# Nanobody substitutions against a carrier domain-containing protein

The target is a carrier domain-containing protein from Paenibacillaceae, possibly a single domain of it: MKMEKIQELKQFIVQVCTEKMNMDAPGEIDETAAVEAAYNLDSISMFELIVNLEEKYGLKVPDADIEKIGKMNVAELCAYLTGQTVGHE

The starting nanobody, numbered sequentially along the chain: QWQLVESGGGLVQAGGSLRLSCTASGFPVSIGVMGWYRQTAGNEREWVALIASSGRIIYADSVKGRFTISRDNAKNTVYLQMNSLKPEDTAVYYCTAGVRPPGGPRKTYWGQGTPVTVSS

Structure prediction before any mutation:
Amino acid sequence: MKMEKIQELKQFIVQVCTEKMNMDAPGEIDETAAVEAAYNLDSISMFELIVNLEEKYGLKVPDADIEKIGKMNVAELCAYLTGQTVGHE
Amino acid sequence: QWQLVESGGGLVQAGGSLRLSCTASGFPVSIGVMGWYRQTAGNEREWVALIASSGRIIYADSVKGRFTISRDNAKNTVYLQMNSLKPEDTAVYYCTAGVRPPGGPRKTYWGQGTPVTVSS
């Protein structure tokens, strides 16, 4: 996984939290922690972030994956989002 | 005052149906994420169904195919249609909204809860 993709994701998460949700968001996080814990998101704000991620990465998160996404760390989430954005039949 | 009021809970036999309603006061139901959580005794609240301002809907795996969330902007109300109910669906159901008041930070609002008991 490329560090530049992970940094881009982290910057976007901060942008969504601060600009869309008007919340404080840490610029530095424990990258081994689940994203929802690292950014102090409840399930509602996590869902709002997911909607923004779908738009940015041009994908739809299957309903079965919704609960999993908040449990991923940033590297896992980045791999999920970039693996899902490749056009496949 | 920004408030959420739930109704529609009660006692129902397994396999039955209930429709929960959540009426918002002070803000339109269309401006944020709204939805339903449930809580059993001694456990944390868990989400059941959420609807974003865009209309994007998600369901927890345990209720998918049985529950339907909808929004009626004219009545300022969000509904949860619960079909094929199971004893495991027994819980207090809470309406919730994550909304951003003008000039303020996003806040999460909760209703008082409406109990649902599903008997076997």
């Amino acid at each position: 996984m490329k560090m530049e993709k992970i940094q881009e994701l982290k910057q976007f998460i901060v942008q969504v939290c601060t600009e869309k949700m008007n919340m404080d968001a840490p610029g530095e996080i424990d990258e081994t922690a689940a994203v929802e814990a690292a950014y102090n998101l409840d399930s509602i704000s996590m869902f709002e972030l997911i909607v923004n991620l779908e738009e940015k990465y041009g994908l739809k998160v299957p309903d079965a994956d919704i609960e999993k996404i908040g449990k991923m760390n940033v590297a896992e989430l980045c791999a999920y989002l970039t693996g899902q954005t490749v056009g496949h039949e | 005052q920004w408030q959420l009021v739930e109704s529609g809970g009660g006692l129902v036999q397994a396999g039955g149906s209930l429709r929960l309603s959540c009426t918002a006061s002070g803000f339109p139901v269309s401006i944020g994420v709204m939805g339903w959580y449930r809580q059993t005794a001694g456990n944390e609240r868990e989400w059941v169904a959420l609807i974003a301002s865009s209309g994007r809907i998600i369901y927890a795996d345990s209720v998918k195919g049985r529950f339907t969330i909808s929004r009626d902007n004219a009545k300022n109300t969000v509904y949860l249609q619960m079909n094929s109910l199971k004893p495991e669906d027994t819980a207090v159901y809470y309406c919730t909204a994550g909304v951003r008041p003008p000039g303020g930070p996003r806040k999460t609002y909760w209703g008082q809860g409406t109990p649902v008991t599903v008997s076997s």

All structures and binding outcomes here are computed predictions, and none comes from an experiment.

1. R56Y, in the binder's CDR2, sends computed binding far down. Arg56 forms salt bridges with the target's Glu54 and Asp63, hydrogen-bonds to the backbone of Val61, and lies against Phe47, Val51 and the like-charged Lys60. With tyrosine there is no reliable pose to inspect, but a neutral ring probably cannot replace a side chain that engages two carboxylates. The starting nanobody remains the incumbent, the best design so far and the basis for the next.

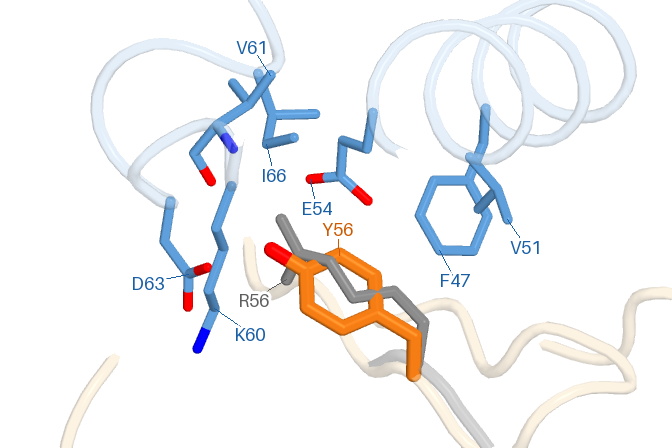
R56Y laid onto the earlier pose, with the old side chain in gray, the new one in orange, and target residues including Phe47, Glu54 and Asp63 in blue. Only one of the repeated predictions is pictured each time, with dashes for its possible hydrogen bonds; the text counts only contacts that most of the models share.

2. With P28I+S54N+R106K, computed binding goes up. Binder position 28, in CDR1, makes no lasting contact before or after. In CDR2, Ser54 only grazes the target's Val51, whereas Asn54 hydrogen-bonds to its Glu55. In CDR3, Lys106 keeps arginine's packing against the target's Met21 and its salt bridge to Glu48, but gives up the Asp42 bridge, the Ser45 contact and a backbone hydrogen bond to Met21. Elsewhere, the binder's Leu50 and Thr108 gain packing on the target's Ile44, while its Ala52 and Lys64 lose packing on Phe47 and Asp63, respectively. No single substitution can take the credit, and all three are carried forward.

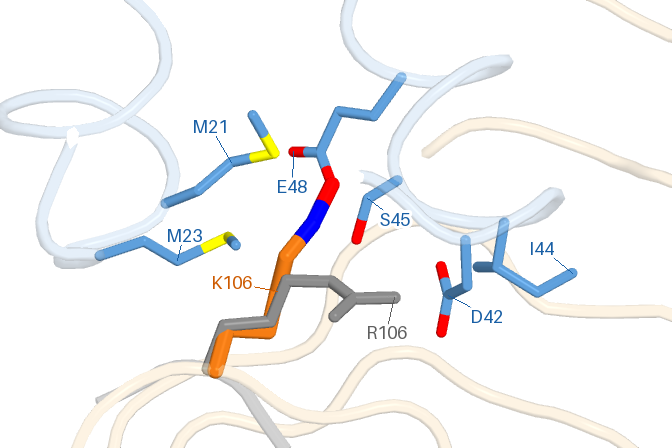
R106K beside the target's Met21, Asp42, Ser45 and Glu48.

3. R56Y is made again, now on the new incumbent, and computed binding drops steeply. The arginine it removes still bridges the target's Glu54 and Asp63, and the variant again has no dependable placement. The substitutions of design 2 apparently do not relieve the need for those interactions.

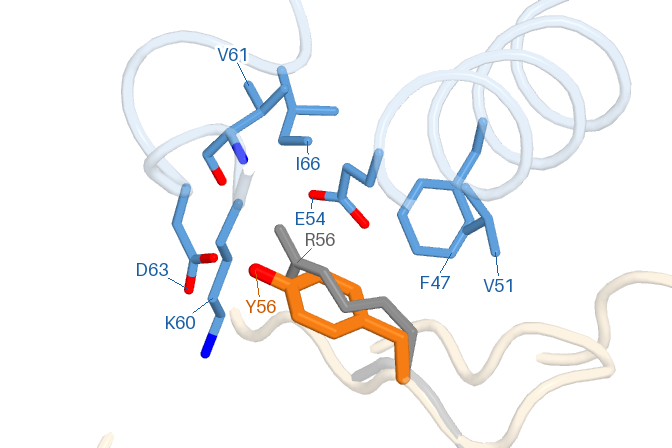
R56Y laid onto the earlier design's pose, near the target's Phe47, Glu54, Val61 and Asp63.

4. R56Y+I57G+I58Y takes computed binding far down. In the incumbent's CDR2, Ile57 just brushes the target's Asp63, and Ile58 rests against Phe47, Asp63 and Ile66. The variant cannot be placed with confidence. Since R56Y alone causes a large fall, this design says little about the other two substitutions, and none is kept.

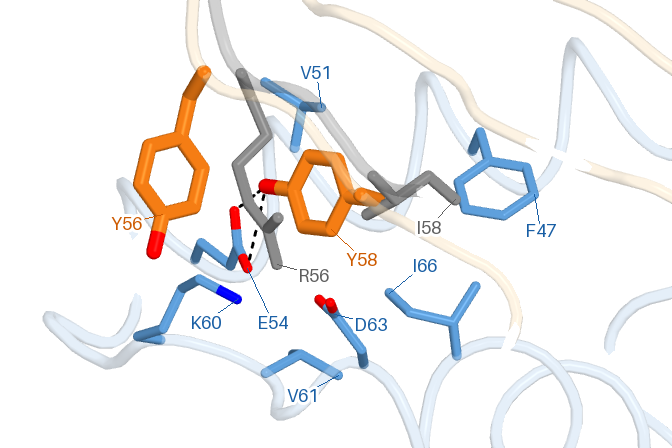
R56Y and I58Y with the target's Phe47, Glu54, Asp63 and Ile66.

5. Computed binding goes down with R56K. Lysine keeps the salt bridge to the target's Glu54 and the contact with Phe47, but loses the Asp63 bridge, the hydrogen bond to the Val61 backbone and the packing against Val51 and Lys60. The binder's Leu50 also leaves the target's Ile44. Positive charge seems to do only part of the job: arginine's broad guanidinium group can serve more partners at once than lysine's single amine. Arg56 stays.

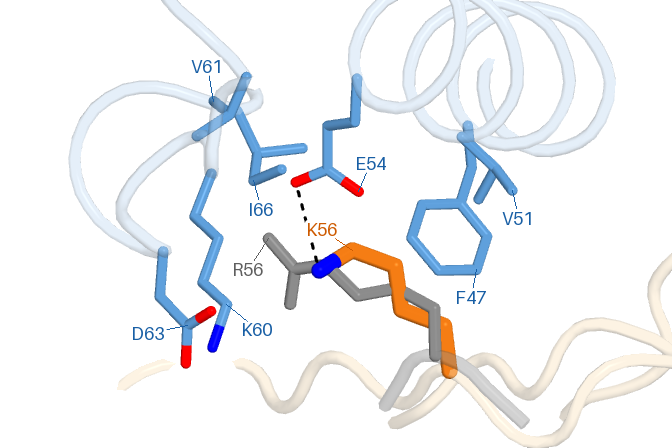
R56K among the target's Phe47, Glu54, Val61 and Asp63.

6. G98Y, in CDR3, raises computed binding. Glycine has no side chain and scarcely reaches the target's Ile44, while tyrosine lies against Met21, Ile44, Ser45 and Glu48. The backbone of the binder's Val33 also gains a hydrogen bond to that glutamate. The ring probably fills unused space on a surface that is partly nonpolar and partly polar, a mixture that suits tyrosine. This design becomes the incumbent.

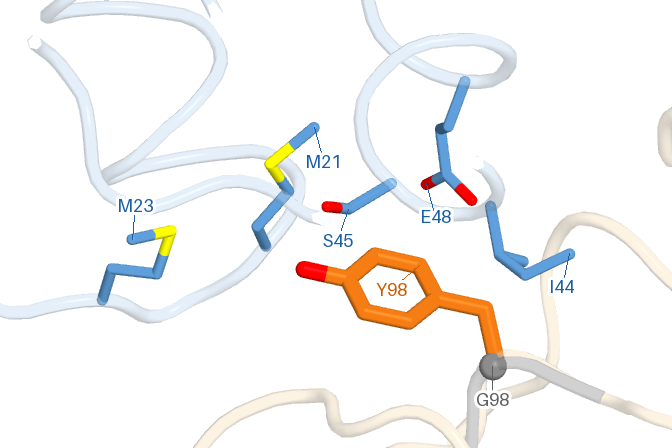
G98Y with the target's Met21, Ile44, Ser45 and Glu48.

7. R56M brings a large fall in computed binding, and no trustworthy pose emerges. Methionine is long and flexible like arginine, but it can neither form salt bridges with the target's Glu54 and Asp63 nor donate a side-chain hydrogen bond to Val61. Length alone appears insufficient, and the incumbent stands.

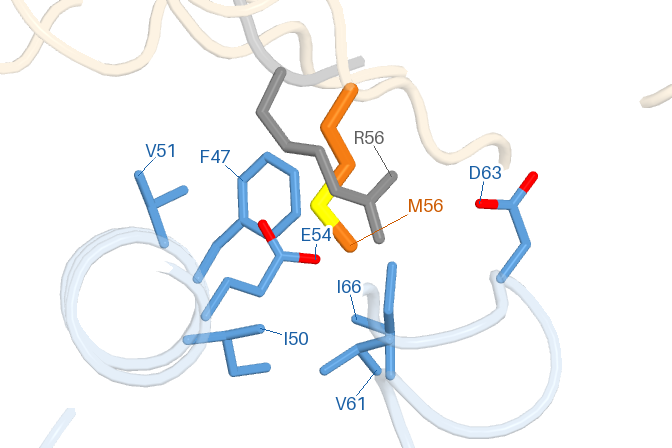
R56M near the target's Phe47, Val51, Glu54 and Asp63.

8. With G104L, in CDR3, computed binding goes down. The backbone of Gly104 hydrogen-bonds to the target's Asn22, whereas leucine loses this bond and only skims the residue. Glycine allows backbone angles that are costly for other amino acids, so the loop may need that freedom here. Gly104 is retained.

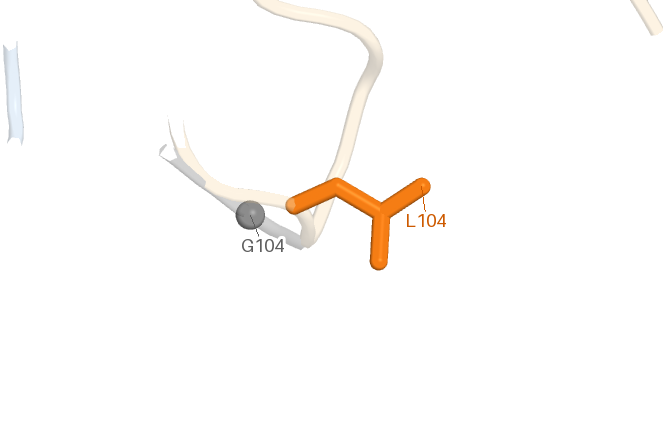
G104L, with no target residue close enough to be drawn.

9. L50Y, in CDR2, lowers computed binding. Tyrosine preserves leucine's contacts with the target's Ile44 and Phe47, and adds packing and a hydrogen bond at Ser43. However, the binder's Tyr37 trades its packing on Ile44 for a hydrogen bond to Ser43, and its Ala52 loses the target's Val51. The larger ring may disturb the neighboring nonpolar fit by more than the new bonds repay, and it is not kept.

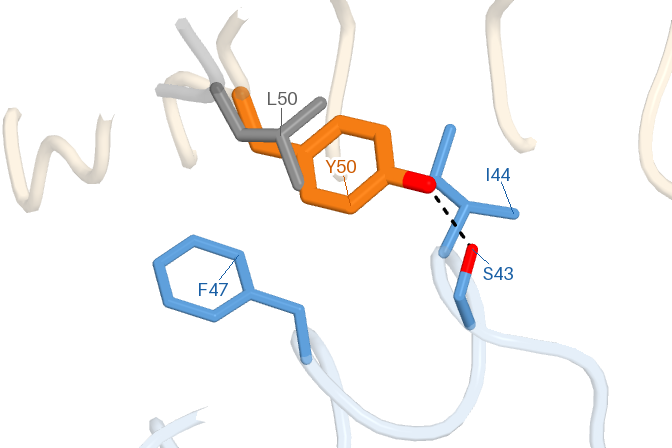
L50Y beside the target's Ser43, Ile44 and Phe47.

10. Computed binding rises with R100Q, in CDR3. Arginine and glutamine both lean on the target's Asn22, so the contact at this position does not explain the gain. The visible change is further along the loop, where the binder's Pro105 now meets the target's Met23. A shorter, neutral side chain may let the loop settle differently. Gln100 joins the incumbent.

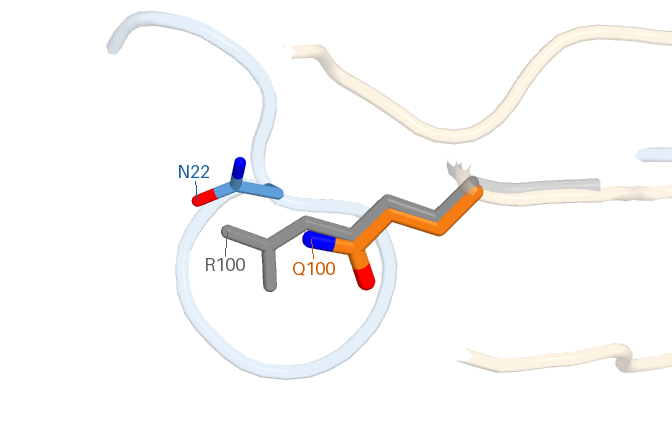
R100Q beside the target's Asn22.

11. R56K+Y59H+Q100T drives computed binding far down. Lys56 again bridges to the target's Glu54 but not to Asp63. His59 loses tyrosine's faint touch on Asp63, and Thr100 loses glutamine's contact with the target's Asn22. The binder's Ala52 and Pro105 also part from Val51 and Met23. The fall is larger than for R56K alone, which suggests an added cost from the other substitutions, although the incumbent has changed since design 5. All three are discarded.

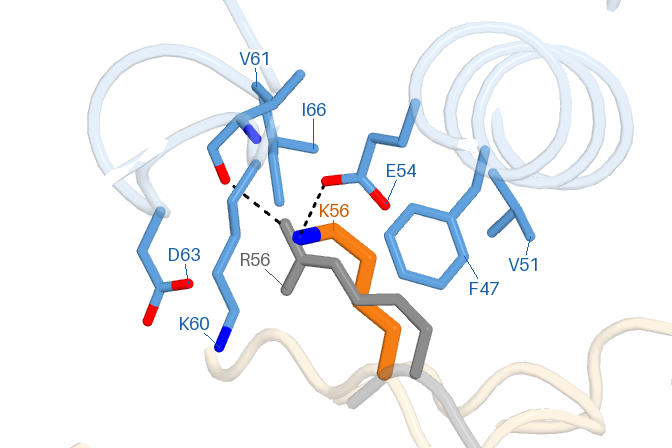
R56K with the target's Phe47, Glu54, Lys60 and Asp63.

12. I57Y leaves computed binding about level. Either side chain makes only glancing contact with the target's Asp63, and the loss of packing between the binder's Thr96 and the target's Ile44 has no evident cost. Position 57 seems to contribute little, despite lying next to Arg56. The incumbent keeps isoleucine.

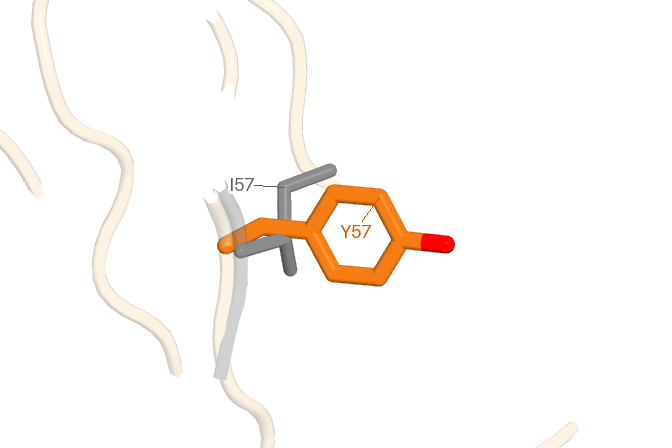
I57Y, with no target residue near enough to be shown.

13. L50P takes computed binding down. The binder's Leu50 spans the target's Ile44 and Phe47, while proline reaches only Phe47. Reduced cover of this hydrophobic patch is one plausible cause, and proline's constraint on the backbone of a strand is another. The incumbent is unchanged.

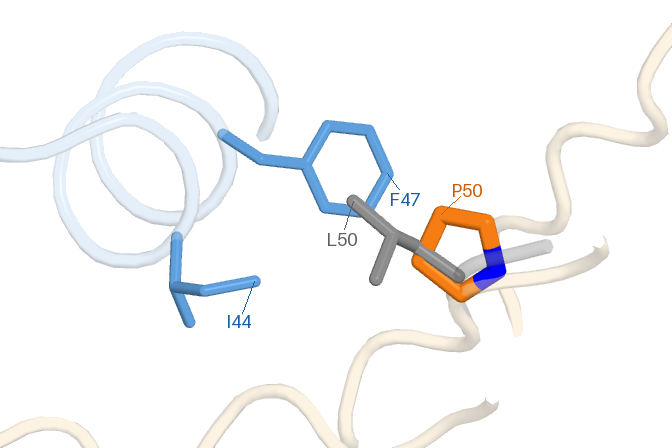
L50P with the target's Ile44 and Phe47.

14. With L50D, computed binding also falls. Aspartate touches the target's Phe47 but not Ile44, and the binder's Lys64 loses its salt bridge to the target's Asp63. A carboxylate is probably costly against so nonpolar a surface. Taken with tyrosine and proline, this suggests that position 50 prefers a medium-sized hydrophobic side chain, and leucine stays.

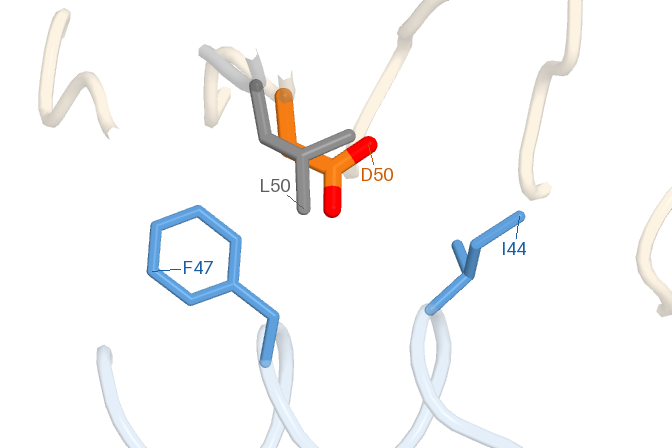
L50D next to the target's Ile44 and Phe47.

15. A52Y+N54R+P105T lowers computed binding. In CDR2, Tyr52 adds the target's Glu48 to alanine's contact with Val51. Arg54 replaces the hydrogen bond to the target's Glu55 with a salt bridge, but brings its positive charge near the target's Lys20. In CDR3, Thr105 keeps the Met23 contact and adds packing on Asn22 and a hydrogen bond to that residue's backbone. Charge repulsion or the loss of proline's stiffness could outweigh these additions, but the effects cannot be separated. None is carried forward.

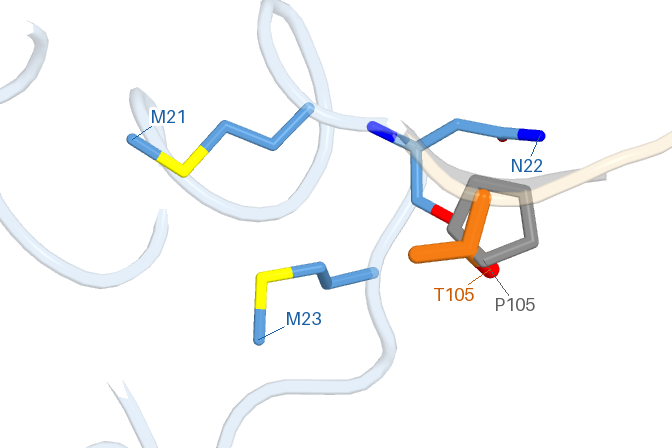
P105T with the target's Met21, Asn22 and Met23.

16. Computed binding goes down with G104V. Valine preserves the backbone hydrogen bond to the target's Asn22, but the binder's neighboring Pro105 comes away from Met23. Loss of the Asn22 bond therefore cannot explain both this result and that of G104L. A likelier shared cause is that a bulky side chain alters a loop shape that glycine permits. Glycine remains.

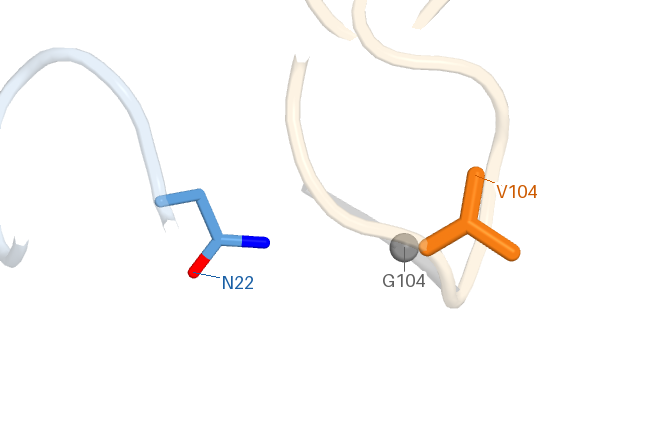
G104V beside the target's Asn22.

17. N54P leaves computed binding essentially unchanged. Proline loses asparagine's hydrogen bond to the target's Glu55 and makes no persistent contact of its own. That bond appears dispensable, a reason not to credit it with the gain in design 2. The incumbent retains Asn54.

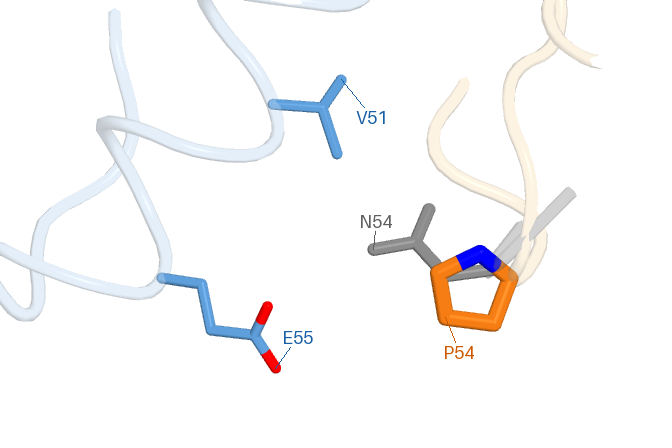
N54P near the target's Val51 and Glu55.

18. With G32H, in CDR1, computed binding holds about steady. Glycine grazes the target's Glu48, and histidine has no stable contact. The binder's Val33 and Thr108 lose hydrogen bonds to the target's Glu48 and Asp42, while Tyr37 exchanges packing on Ile44 for a hydrogen bond to Ser43. The contacts do not explain why these losses cost so little. The substitution is not adopted.

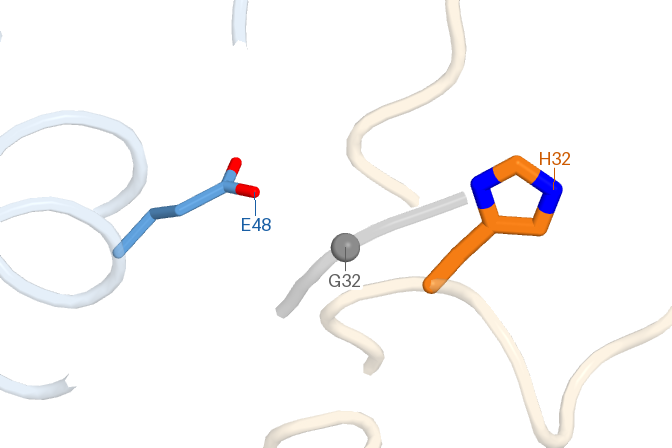
G32H near the target's Glu48.

19. I58A, in CDR2, sends computed binding up. Isoleucine lies against the target's Phe47, Asp63 and Ile66, and alanine keeps only Phe47. The binder's framework residue Trp110 gains contact with Ile44, while Val33 loses its backbone hydrogen bond to Glu48, Leu50 leaves Ile44 and Ala52 leaves Val51. These changes, mostly losses, do not readily account for the rise, though a smaller side chain may let the whole nanobody seat more comfortably. This design becomes the incumbent.

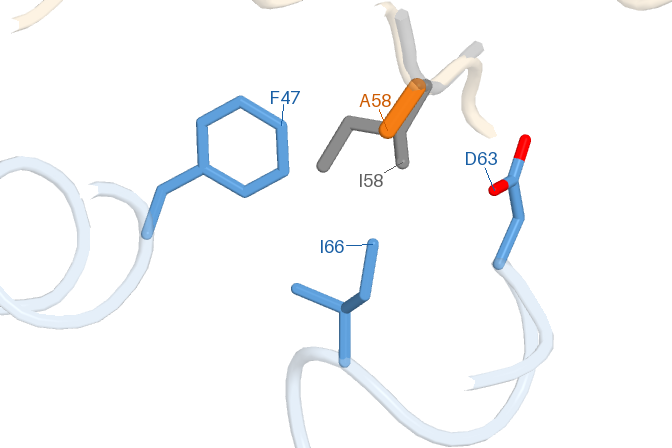
I58A with the target's Phe47, Asp63 and Ile66.

The best design overall is design 19, which carries P28I+S54N+I58A+G98Y+R100Q+R106K. Its computed binding is far above that of the starting nanobody, and its interface is predicted with confidence.

Its sequence: QWQLVESGGGLVQAGGSLRLSCTASGFIVSIGVMGWYRQTAGNEREWVALIASNGRIAYADSVKGRFTISRDNAKNTVYLQMNSLKPEDTAVYYCTAYVQPPGGPKKTYWGQGTPVTVSS

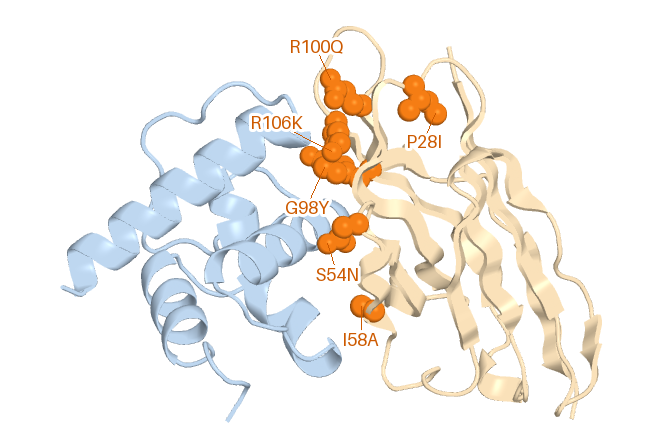
The whole final complex, with the target in pale blue, the binder in pale orange and the side chains that differ from the start as orange spheres.

The predictions favor, above all, arginine at binder position 56, where it joins the target's Glu54, Asp63 and Val61 backbone while resting on Phe47 and Val51. Lysine is an incomplete substitute, and tyrosine or methionine lowers computed binding sharply.

The target's Ile44 and Phe47 call for largely nonpolar cover of suitable size. In the final design, the binder's Val33 touches both. Leu50, Ala52 and Ala58 meet Phe47, and Tyr37, Thr96, Thr108 and Trp110 surround Ile44. Leucine is favored over tyrosine, proline and aspartate at position 50, and alanine over isoleucine at 58. Nearby, the framework's Trp47 lies against the target's Asp63, Ile66 and Glu67, and its Lys64 pairs with Asp63.

In CDR3, the predictions favor tyrosine at 98 against the target's Met21 and Ser45, glutamine over arginine at 100, and glycine at 104 beside Asn22. Pro105 on the target's Met23 and Lys106 paired with its Glu48 complete this side, though neither position is tested alone. The single substitutions at binder positions 32, 54 and 57 make little difference. The changes to avoid are replacing Arg56, adding bulk at 104, and putting a ring or a negative charge at 50, even when the new side chain makes more contacts.